Mutating a minibinder against a lipocalin-family protein

The target is a lipocalin/cytosolic fatty-acid binding domain-containing protein from Obtectomera: MAYLGKQYKYVRSENFEEFVNSCGLSEEQAKGYINFKPCQKLMKDGDRYVYTTTSDQWNRELVFKSGVEFDERIGDFDSKTVITVDGNVMTQVQKFDDGKVITFKREFNGNDLVVTITNSSWDGVAKRFYKV

The starting design is a 68-residue minibinder: QYPYRDVESFKFDTEEEAEEEAKKRGYKPVPGVPYEAFKKWLKNYDKPGEINVFIVPKDGKYYLTIVN

Structure prediction before any mutation:
């Protein structure tokens, strides 16, 4: 899996502001997410994955097992989350207490990364584009 | 059986800036507990969902670290 260990840097988005506004956030929270453009990297460590997101002053390291549900903290919210890695596709499904489901599909294609984002309470599709 | 791990880290130039961010997020310092130089800031235990929060000095910077 040649994409493992590569650092994918933010390029641009499509409909991302609409997606963020579909999430029922305060204006300040929404602005934070809309302006959030970290790079990302996926590593494999034995039977686990290490997903790292980084910006100038912030870093997150998430260690998970493909297909195994865990409790994920997202800002002030909690989600039951499953991340599945299948070939060059990493799919993250976040299920919230109110029944909302948010999905991030990350497709690693060589030096390009495309993230497709949906929200069960919204009929649009957002995308974010990254490159090495 | 794998334990899940999720660690956030925020870098600041000063301890005061890191403390201000922790206060903004609703965390309170534990009296009498320095950190690690600076010991762990225990989370506000009246919040559900067990969060361990601490400020770590490293290489002249201060890292607000949240273990979710």
């Amino acid at each position: 899996m040649a994409y493992l260990g590569k650092q994918y840097k933010y390029v641009r988005s499509e409909n991302f502001e609409e997606f963020v506004n579909s999430c029922g956030l305060s204006e300040e929270q929404a602005k934070g997410y809309i302006n959030f453009k970290p790079c990302q990297k996926l590593m494999k460590d034995g039977d686990r994955y290490v997903y790292t997101t980084t910006s100038d002053q912030w870093n997150r390291e998430l260690v998970f097992k493909s297909g195994v549900e865990f409790d994920e903290r997202i800002g002030d919210f909690d989600s039951k989350t499953v991340i599945t890695v299948d070939g060059n596709v990493m799919t993250q499904v976040q299920k919230f207490d109110d029944g909302k489901v948010i999905t991030f599909k990350r497709e690693f294609n060589g030096n390009d990364l495309v993230v497709t984002i949906t929200n069960s309470s919204w009929d649009g599709v957002a995308k974010r584009f990254y490159k090495v | 059986q794998y334990p899940y791990r999720d660690v956030e880290s925020f870098k600041f130039d000063t301890e005061e800036e890191a403390e201000e961010e922790a206060k903004k997020r609703g965390y309170k310092p534990v009296p009498g507990v320095p950190y690690e130089a600076f010991k762990k800031w225990l989370k506000n235990y009246d919040k559900p969902g067990e969060i361990n929060v601490f400020i770590v000095p490293k290489d002249g910077k201060y890292y607000l670290t949240i273990v979710n």

The site centres on target residues Asp56 to Lys65, mostly a beta strand carrying aromatic Trp58, basic Arg60, acidic Glu61 and hydrophobic Leu62 and Val63. Target Arg48, Val68, Phe70, Glu72 and Arg73 lie nearby. The binder's first strand pairs with this strand through backbone hydrogen bonds.

All structures and outcomes here are predictions, with no affinity measurements behind them. Each mutant is built from, and compared with, the incumbent, meaning the best design so far. Mutations are always in the binder, and the partners they touch are in the target.

1. Arg5Ser/Glu8Pro/Phe10Leu/Asn68Asp. Arg5 forms a salt bridge with target Glu61, Glu8 and Phe10 lie against Trp58, and Asn68 touches Arg73. The predicted loss is large. The mutant cannot be placed reliably on the target. Losing the charge pair may contribute, as may proline, which fits poorly within a strand.

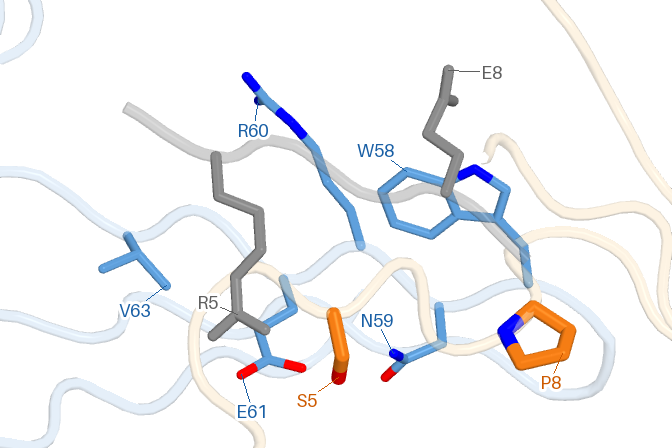
Arg5Ser and Glu8Pro overlaid on the incumbent's pose, with old side chains gray, new ones orange, and target residues including Trp58 and Glu61 blue. Each close-up shows one of several predicted models, with close polar atoms joined by dashes; only those that persist from model to model count as bonds in the text.

2. Tyr2Lys/Asp6Tyr/Glu8Ile. Tyr2 grazes target Arg48, Asp6 forms a salt bridge with Arg60, and Glu8 hydrogen-bonds to Trp58. This mutant is predicted to bind worse. No dependable binding geometry emerges, but removing acidic groups beside Arg60 plausibly spoils the charge match.

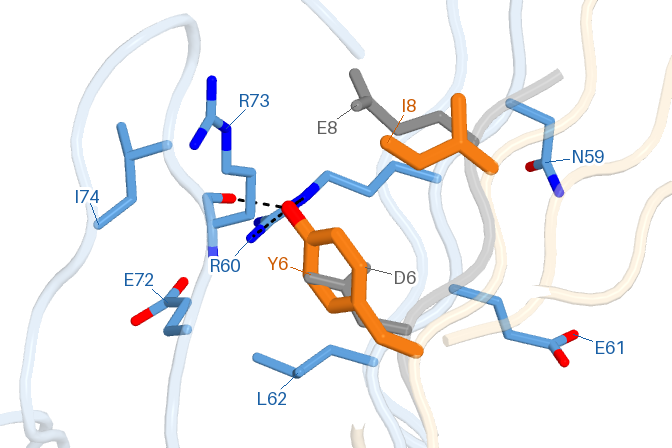
Asp6Tyr and Glu8Ile with target Arg60, Leu62 and Arg73.

3. Val7Pro/Glu8Thr/Lys11Met. Val7 and Lys11 pair with the backbone of target Glu61 and Gln57, while Glu8 touches Trp58 and Arg60. The mutations are expected to reduce affinity sharply. The modelled placement is uncertain. Proline lacks the amide hydrogen used in strand pairing, making it a likely contributor.

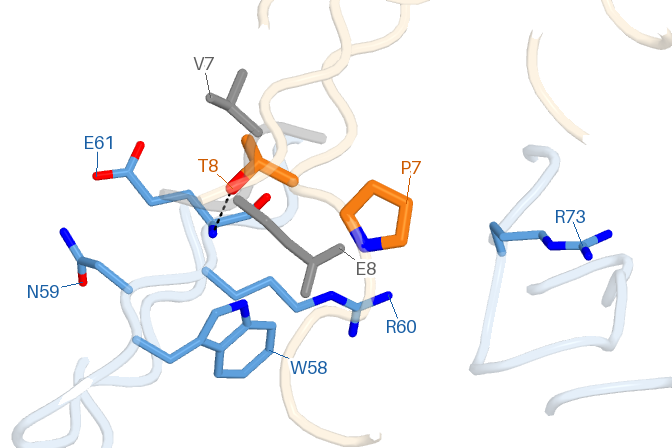
Glu8Thr and Val7Pro with target Trp58, Arg60 and Glu61.

4. Tyr4Val/Glu8Asp/Ser9Ala. Tyr4 rests against target Leu62 and Phe70, Glu8 bonds to Trp58, and Ser9 pairs with the Asn59 backbone. The predicted effect is strongly negative. New contacts cannot be assigned with confidence. Aspartate keeps the charge of glutamate but may be too short to reach Trp58.

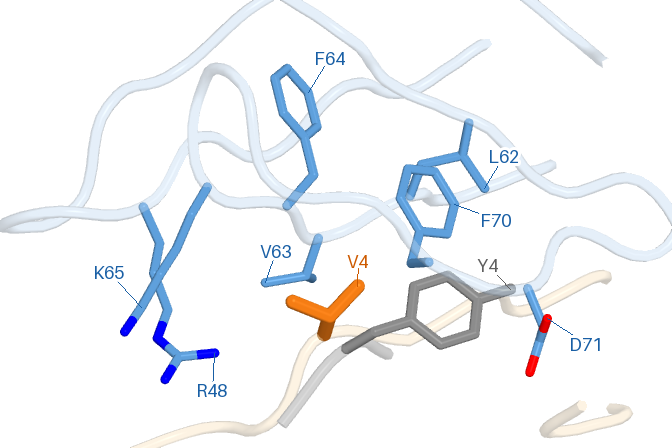
Tyr4Val with target Leu62, Phe70 and Asp71.

5. Tyr4Leu/Glu8Asp/Phe10His. Besides its hydrophobic contacts, Tyr4 bonds to the backbone of target Asp71; Glu8 and Phe10 both meet Trp58. A large loss is predicted, without a trustworthy model of the complex. Glu8Asp recurs from the previous mutant, which casts suspicion on it without isolating its effect.

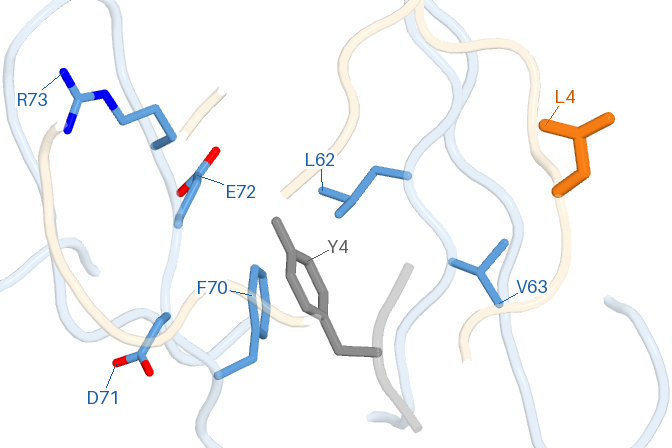
Tyr4Leu overlaid on the incumbent's pose, with target Leu62, Phe70 and Asp71.

6. Pro3Val/Glu20Lys/Asn52His. These residues sit in the binder's opening loop, first helix and second strand, and none keeps in contact with the target. The result is a predicted gain, and this mutant becomes the incumbent. Val3 only brushes target Arg48 and Val63, the other new residues make no lasting contact, and binder Glu8 stops leaning on Arg60. The contacts do not explain the gain.

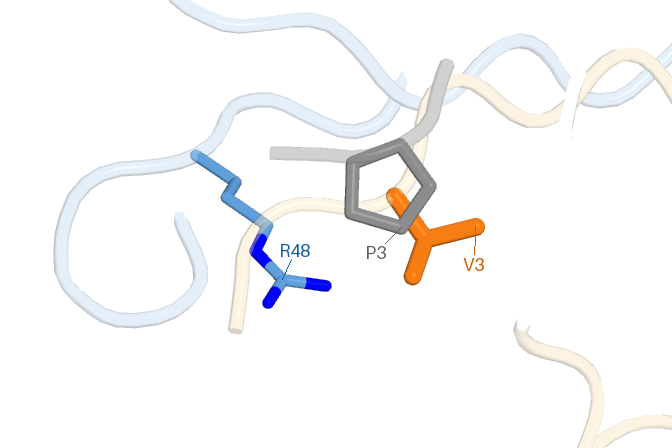
Pro3Val with target Arg48.

7. Tyr2Ser/Val3His/Arg25Met/Lys43Glu. Tyr2 now lies against target Arg48 and Lys65, Val3 is scarcely engaged, and the binder's helical Arg25 and Lys43 have no stable partners. The mutations are expected to enhance affinity and are all carried forward. The Ser2 backbone bonds to Arg48, while His3 pairs with the Lys65 backbone and rests against Lys65 and Val68. Extending the pairing into the loop may help, although the helix mutations could also contribute.

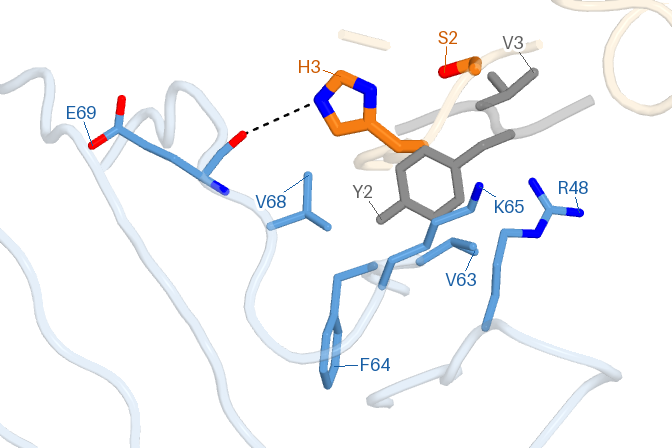
Val3His and Tyr2Ser with target Arg48, Lys65 and Val68.

8. Arg5Phe/Asp6Asn/Ser9His. Arg5 and Asp6 form salt bridges with target Glu61 and Arg60, and Ser9 pairs with Asn59. This mutant is predicted to bind much worse. Backbone pairing survives, Asn6 hydrogen-bonds to Arg60, and His9 leans on Asn59, but the salt bridges are gone. Neutral contacts seem a poor substitute for complementary charges here.

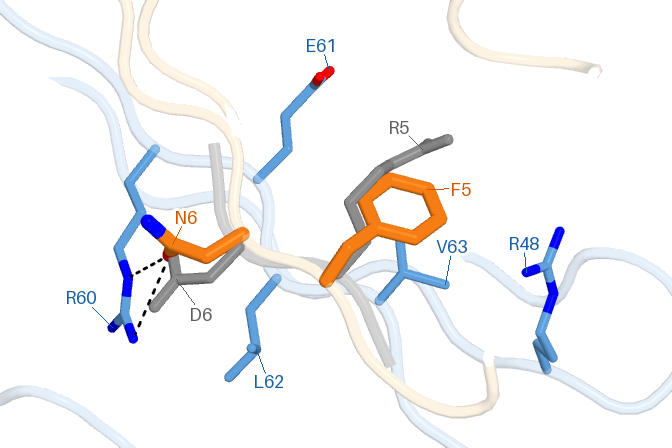
Arg5Phe and Asp6Asn with target Arg60, Glu61 and Val63.

9. His3Pro/Ser9Arg/Phe10Trp. His3 and Ser9 pair with the backbone of target Lys65 and Asn59, and Phe10 touches Trp58. Predicted affinity is essentially unchanged, so the incumbent stays. Pro3 still touches Lys65 but loses the backbone bond, Arg9 adds a hydrogen bond and packing with Asn59, and Trp10 keeps the aromatic contact. Gains and losses may cancel, or each may be small.

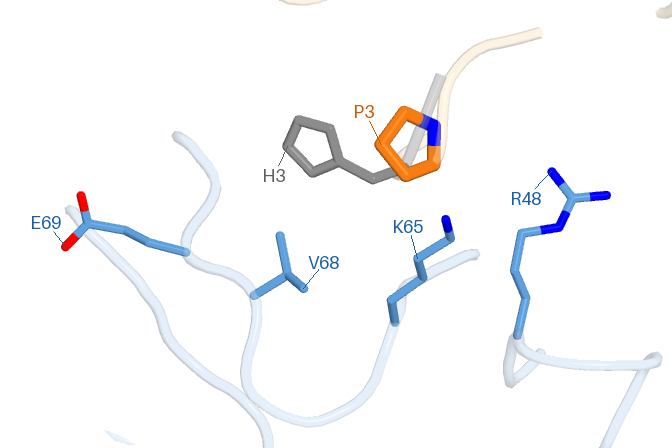
His3Pro with target Lys65 and Val68.

10. Ser2Tyr/Tyr4Ala/Lys11Arg. The Ser2 backbone bonds to target Arg48, Tyr4 lies against Phe70, and Lys11 pairs with Gln57. The predicted effect is positive, making this the incumbent. Tyr2 adds packing against Arg48 and Val63, and little Ala4 still reaches Phe70. Arg11 keeps the pairing and gains a salt bridge to Asp56 and a bond to its backbone. Both ends of the strand appear better anchored, though no single mutation can take the credit.

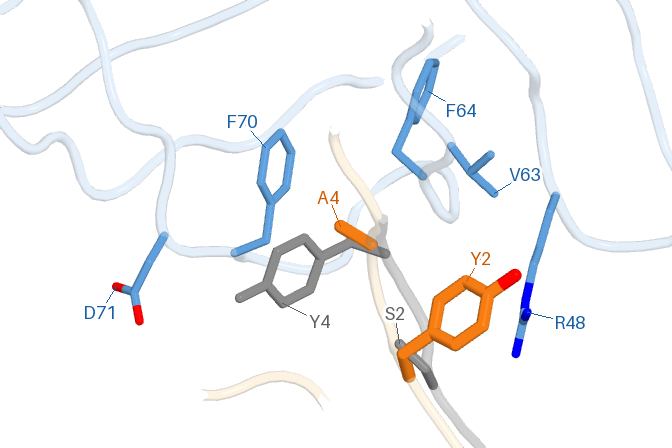
Tyr4Ala and Ser2Tyr with target Arg48, Val63 and Phe70.

11. Tyr2Phe/Ala4Glu/Val7Ala. Tyr2 engages target Arg48 and Val63, Ala4 touches Phe70, and Val7 pairs with Glu61. Affinity is expected to fall steeply. Phe2 loses the bond to Arg48, and binder His3 lets go of Lys65 and Val68. Glu4 puts a charge against hydrophobic Phe70, and Ala7, though still paired, favors strands less than valine; either could be costly.

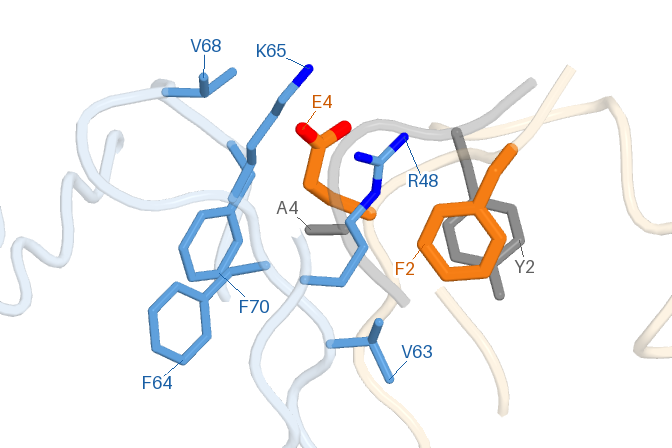
Tyr2Phe and Ala4Glu with target Arg48, Val63 and Phe70.

12. Tyr2Pro/His3Pro/Val7Ile/Ser9Thr. Tyr2 rests against target Arg48 and Val63, while His3, Val7 and Ser9 pair with Lys65, Glu61 and Asn59. The outcome is a predicted loss. Ile7 and Thr9 stay paired, but the prolines give up most loop contacts, and binder Arg11 loses its hold on Asp56. Loosening at both ends is a plausible cause.

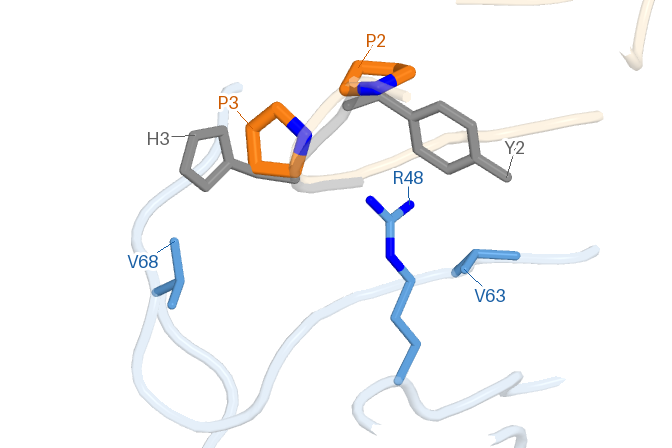
His3Pro and Tyr2Pro with target Arg48, Val63 and Val68.

13. Ala4Met/Arg5Ala/Phe10Trp. Ala4 touches target Phe70, Arg5 bridges to Glu61, and Phe10 meets Trp58. This mutant is predicted to bind far worse. Met4 additionally reaches Phe64, but the Glu61 salt bridge disappears, along with the loop's bonds to Arg48 and Lys65. Since Trp10 appeared in mutant 9 without a net penalty, positions 4 and 5 are the likelier causes.

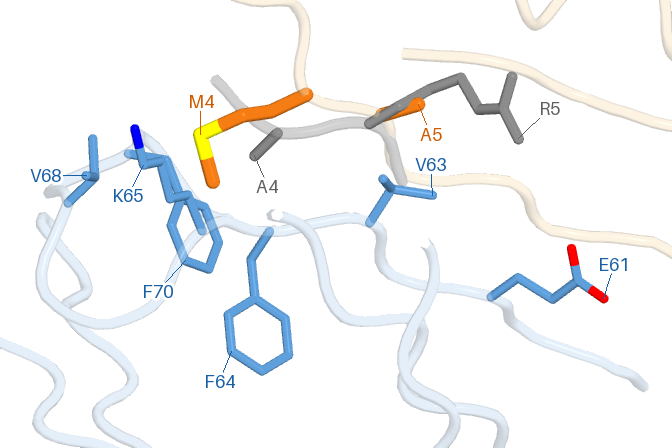
Ala4Met and Arg5Ala with target Glu61, Phe64 and Phe70.

14. His3Leu/Arg5Glu/Val7Ala/Phe10Tyr. His3 contacts target Lys65 and Val68, Arg5 and Val7 engage Glu61, and Phe10 lies against Trp58. The predicted effect is strongly negative, and the complex has no reliable arrangement. Reversing the charge at position 5 would set an acid opposite Glu61, probably turning attraction into repulsion.

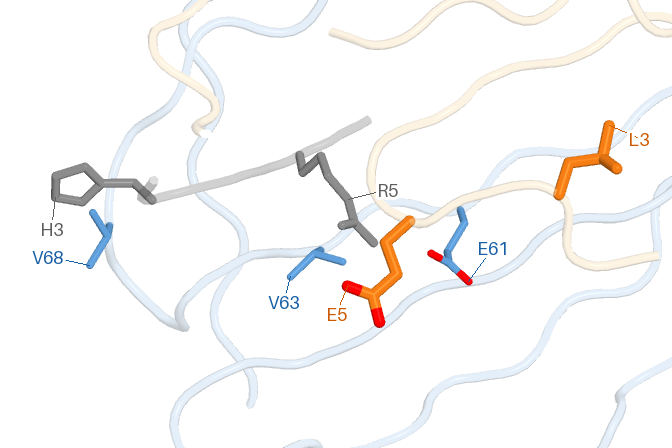
His3Leu and Arg5Glu overlaid on the incumbent's pose, with target Glu61, Val63 and Val68.

15. Ala4Asn/Arg5Ala/Tyr27Phe. Ala4 meets target Phe70, Arg5 bridges to Glu61, and Tyr27, in a binder loop, skims Arg73. A large predicted loss follows. Asn4 still touches Phe70 and Ala5 stays paired with Val63, but the salt bridge and the opening loop's bonds to Arg48 and Lys65 vanish. The resemblance to mutant 13 points toward the shared Arg5Ala.

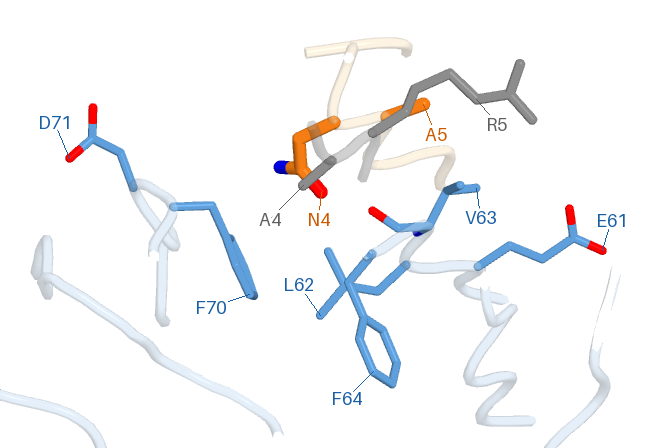
Arg5Ala and Ala4Asn with target Glu61, Val63 and Phe70.

16. Tyr2Phe/Asp6Gln/Glu8Met. The Tyr2 backbone bonds to target Arg48, Asp6 bridges to Arg60 while sitting near acidic Glu72, and Glu8 bonds to Trp58. The mutations are expected to reduce affinity greatly. Gln6 hydrogen-bonds to Arg60 without the charge pair, and Phe2 and Met8 offer only packing. Binder His3 and Arg11 also lose contacts. Any relief of repulsion from Glu72 is apparently outweighed.

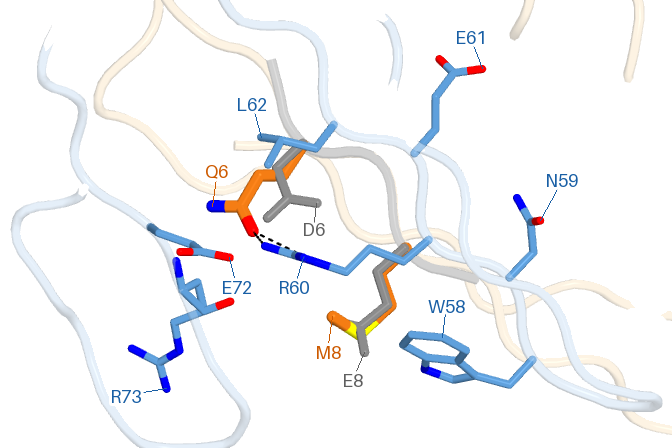
Asp6Gln and Glu8Met with target Trp58, Arg60 and Glu72.

17. Ala4Val/Ser9Asp/Arg11Gln. Ala4 touches target Phe70, Ser9 pairs with Asn59, and Arg11 holds Asp56 and Gln57. This mutant is predicted to bind worse. Val4 and Asp9 preserve the old contacts, but Gln11 keeps only Gln57, and binder His3 disengages from Lys65 and Val68. The result is consistent with a useful positive charge opposite Asp56.

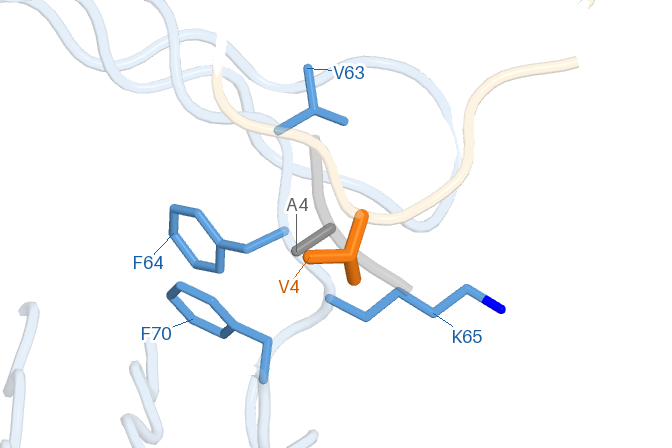
Ala4Val with target Phe64 and Phe70.

18. Asp6Tyr/Ser9Asp/Arg11Leu. Asp6 and Arg11 form salt bridges with target Arg60 and Asp56, and Ser9 pairs with Asn59. The predicted loss is large. Tyr6 lies against Arg60 and Leu62 and bonds to the Arg73 backbone, while Leu11 retains Gln57. Neither can form a salt bridge, which probably matters more than the added bond.

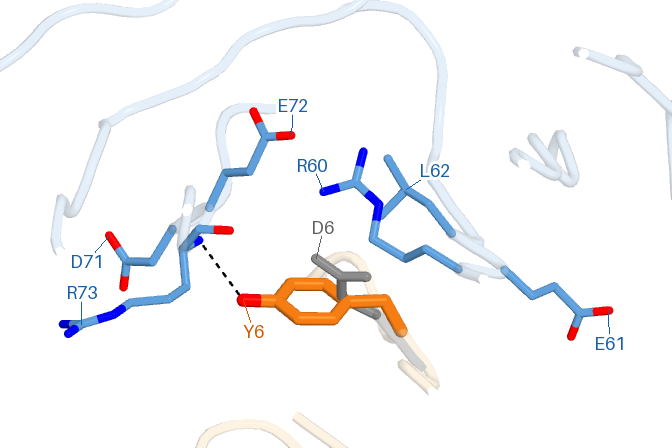
Asp6Tyr with target Arg60, Leu62 and Arg73.

19. Gln1Met/Tyr2Ile/Arg5Gln/Glu8Tyr. Gln1 grazes target Arg48, Tyr2 engages Arg48 and Val63, Arg5 bridges to Glu61, and Glu8 bonds to Trp58. Much weaker binding is predicted. Tyr8 trades the Trp58 hydrogen bond for bonds to Arg60 and the Arg73 backbone, Gln5 loses Glu61, and the opening loop largely detaches. New hydrogen bonds again seem unable to repay the lost charge pair and loop contacts.

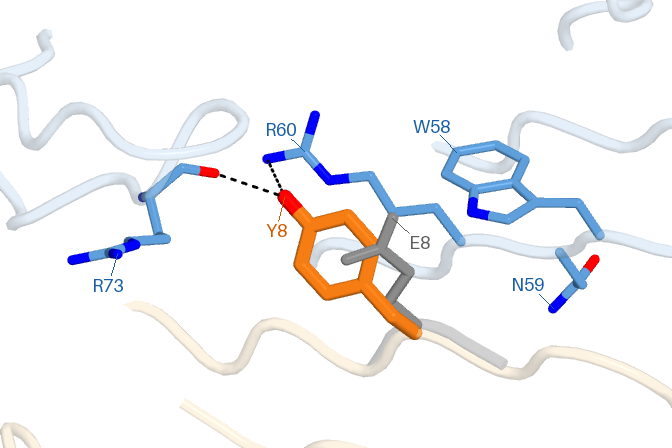
Glu8Tyr with target Trp58, Arg60 and Arg73.

The best design overall is mutant 10, which builds on mutants 6 and 7: QYHARDVESFRFDTEEEAEKEAKKMGYKPVPGVPYEAFKKWLENYDKPGEIHVFIVPKDGKYYLTIVN

It differs from the start by Pro3His/Tyr4Ala/Lys11Arg/Glu20Lys/Arg25Met/Lys43Glu/Asn52His, position 2 having returned to tyrosine. It is predicted to bind far better than the starting design, and its interface is modelled with confidence.

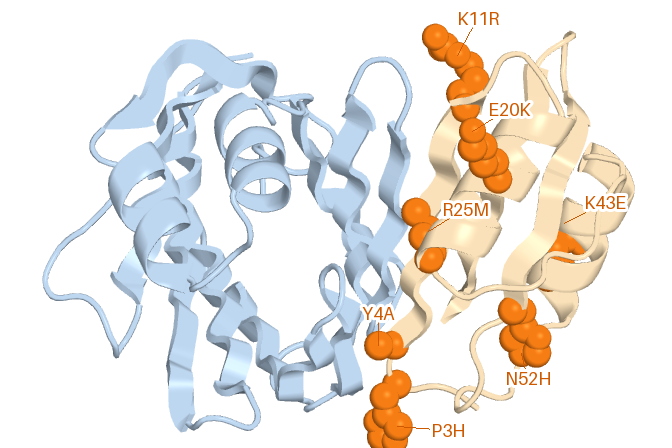
The final complex, with the target pale blue, the binder pale orange, and side chains that differ from the start as orange spheres.

For this target, the predictions favor a binder whose positions 3, 5, 7, 9 and 11 pair with the backbone of target Lys65, Val63, Glu61, Asn59 and Gln57. Along that strand they favor complementary charges: binder Arg5 opposite Glu61, Asp6 opposite Arg60 and Arg11 opposite Asp56. Every mutant replacing Arg5 shows a large predicted loss, although mutations always come in groups, so individual roles remain inferences.

Target Trp58 appears best served by a hydrogen-bonding glutamate at binder position 8 and a large aromatic residue at 10. Alanine at 4 suffices against Phe70, while binder Tyr2 and His3 hold the loop against Arg48, Val63, Lys65 and Val68. The predictions argue against proline within the strand, against shortening or neutralizing binder Glu8, and against trading salt bridges for extra packing or neutral hydrogen bonds.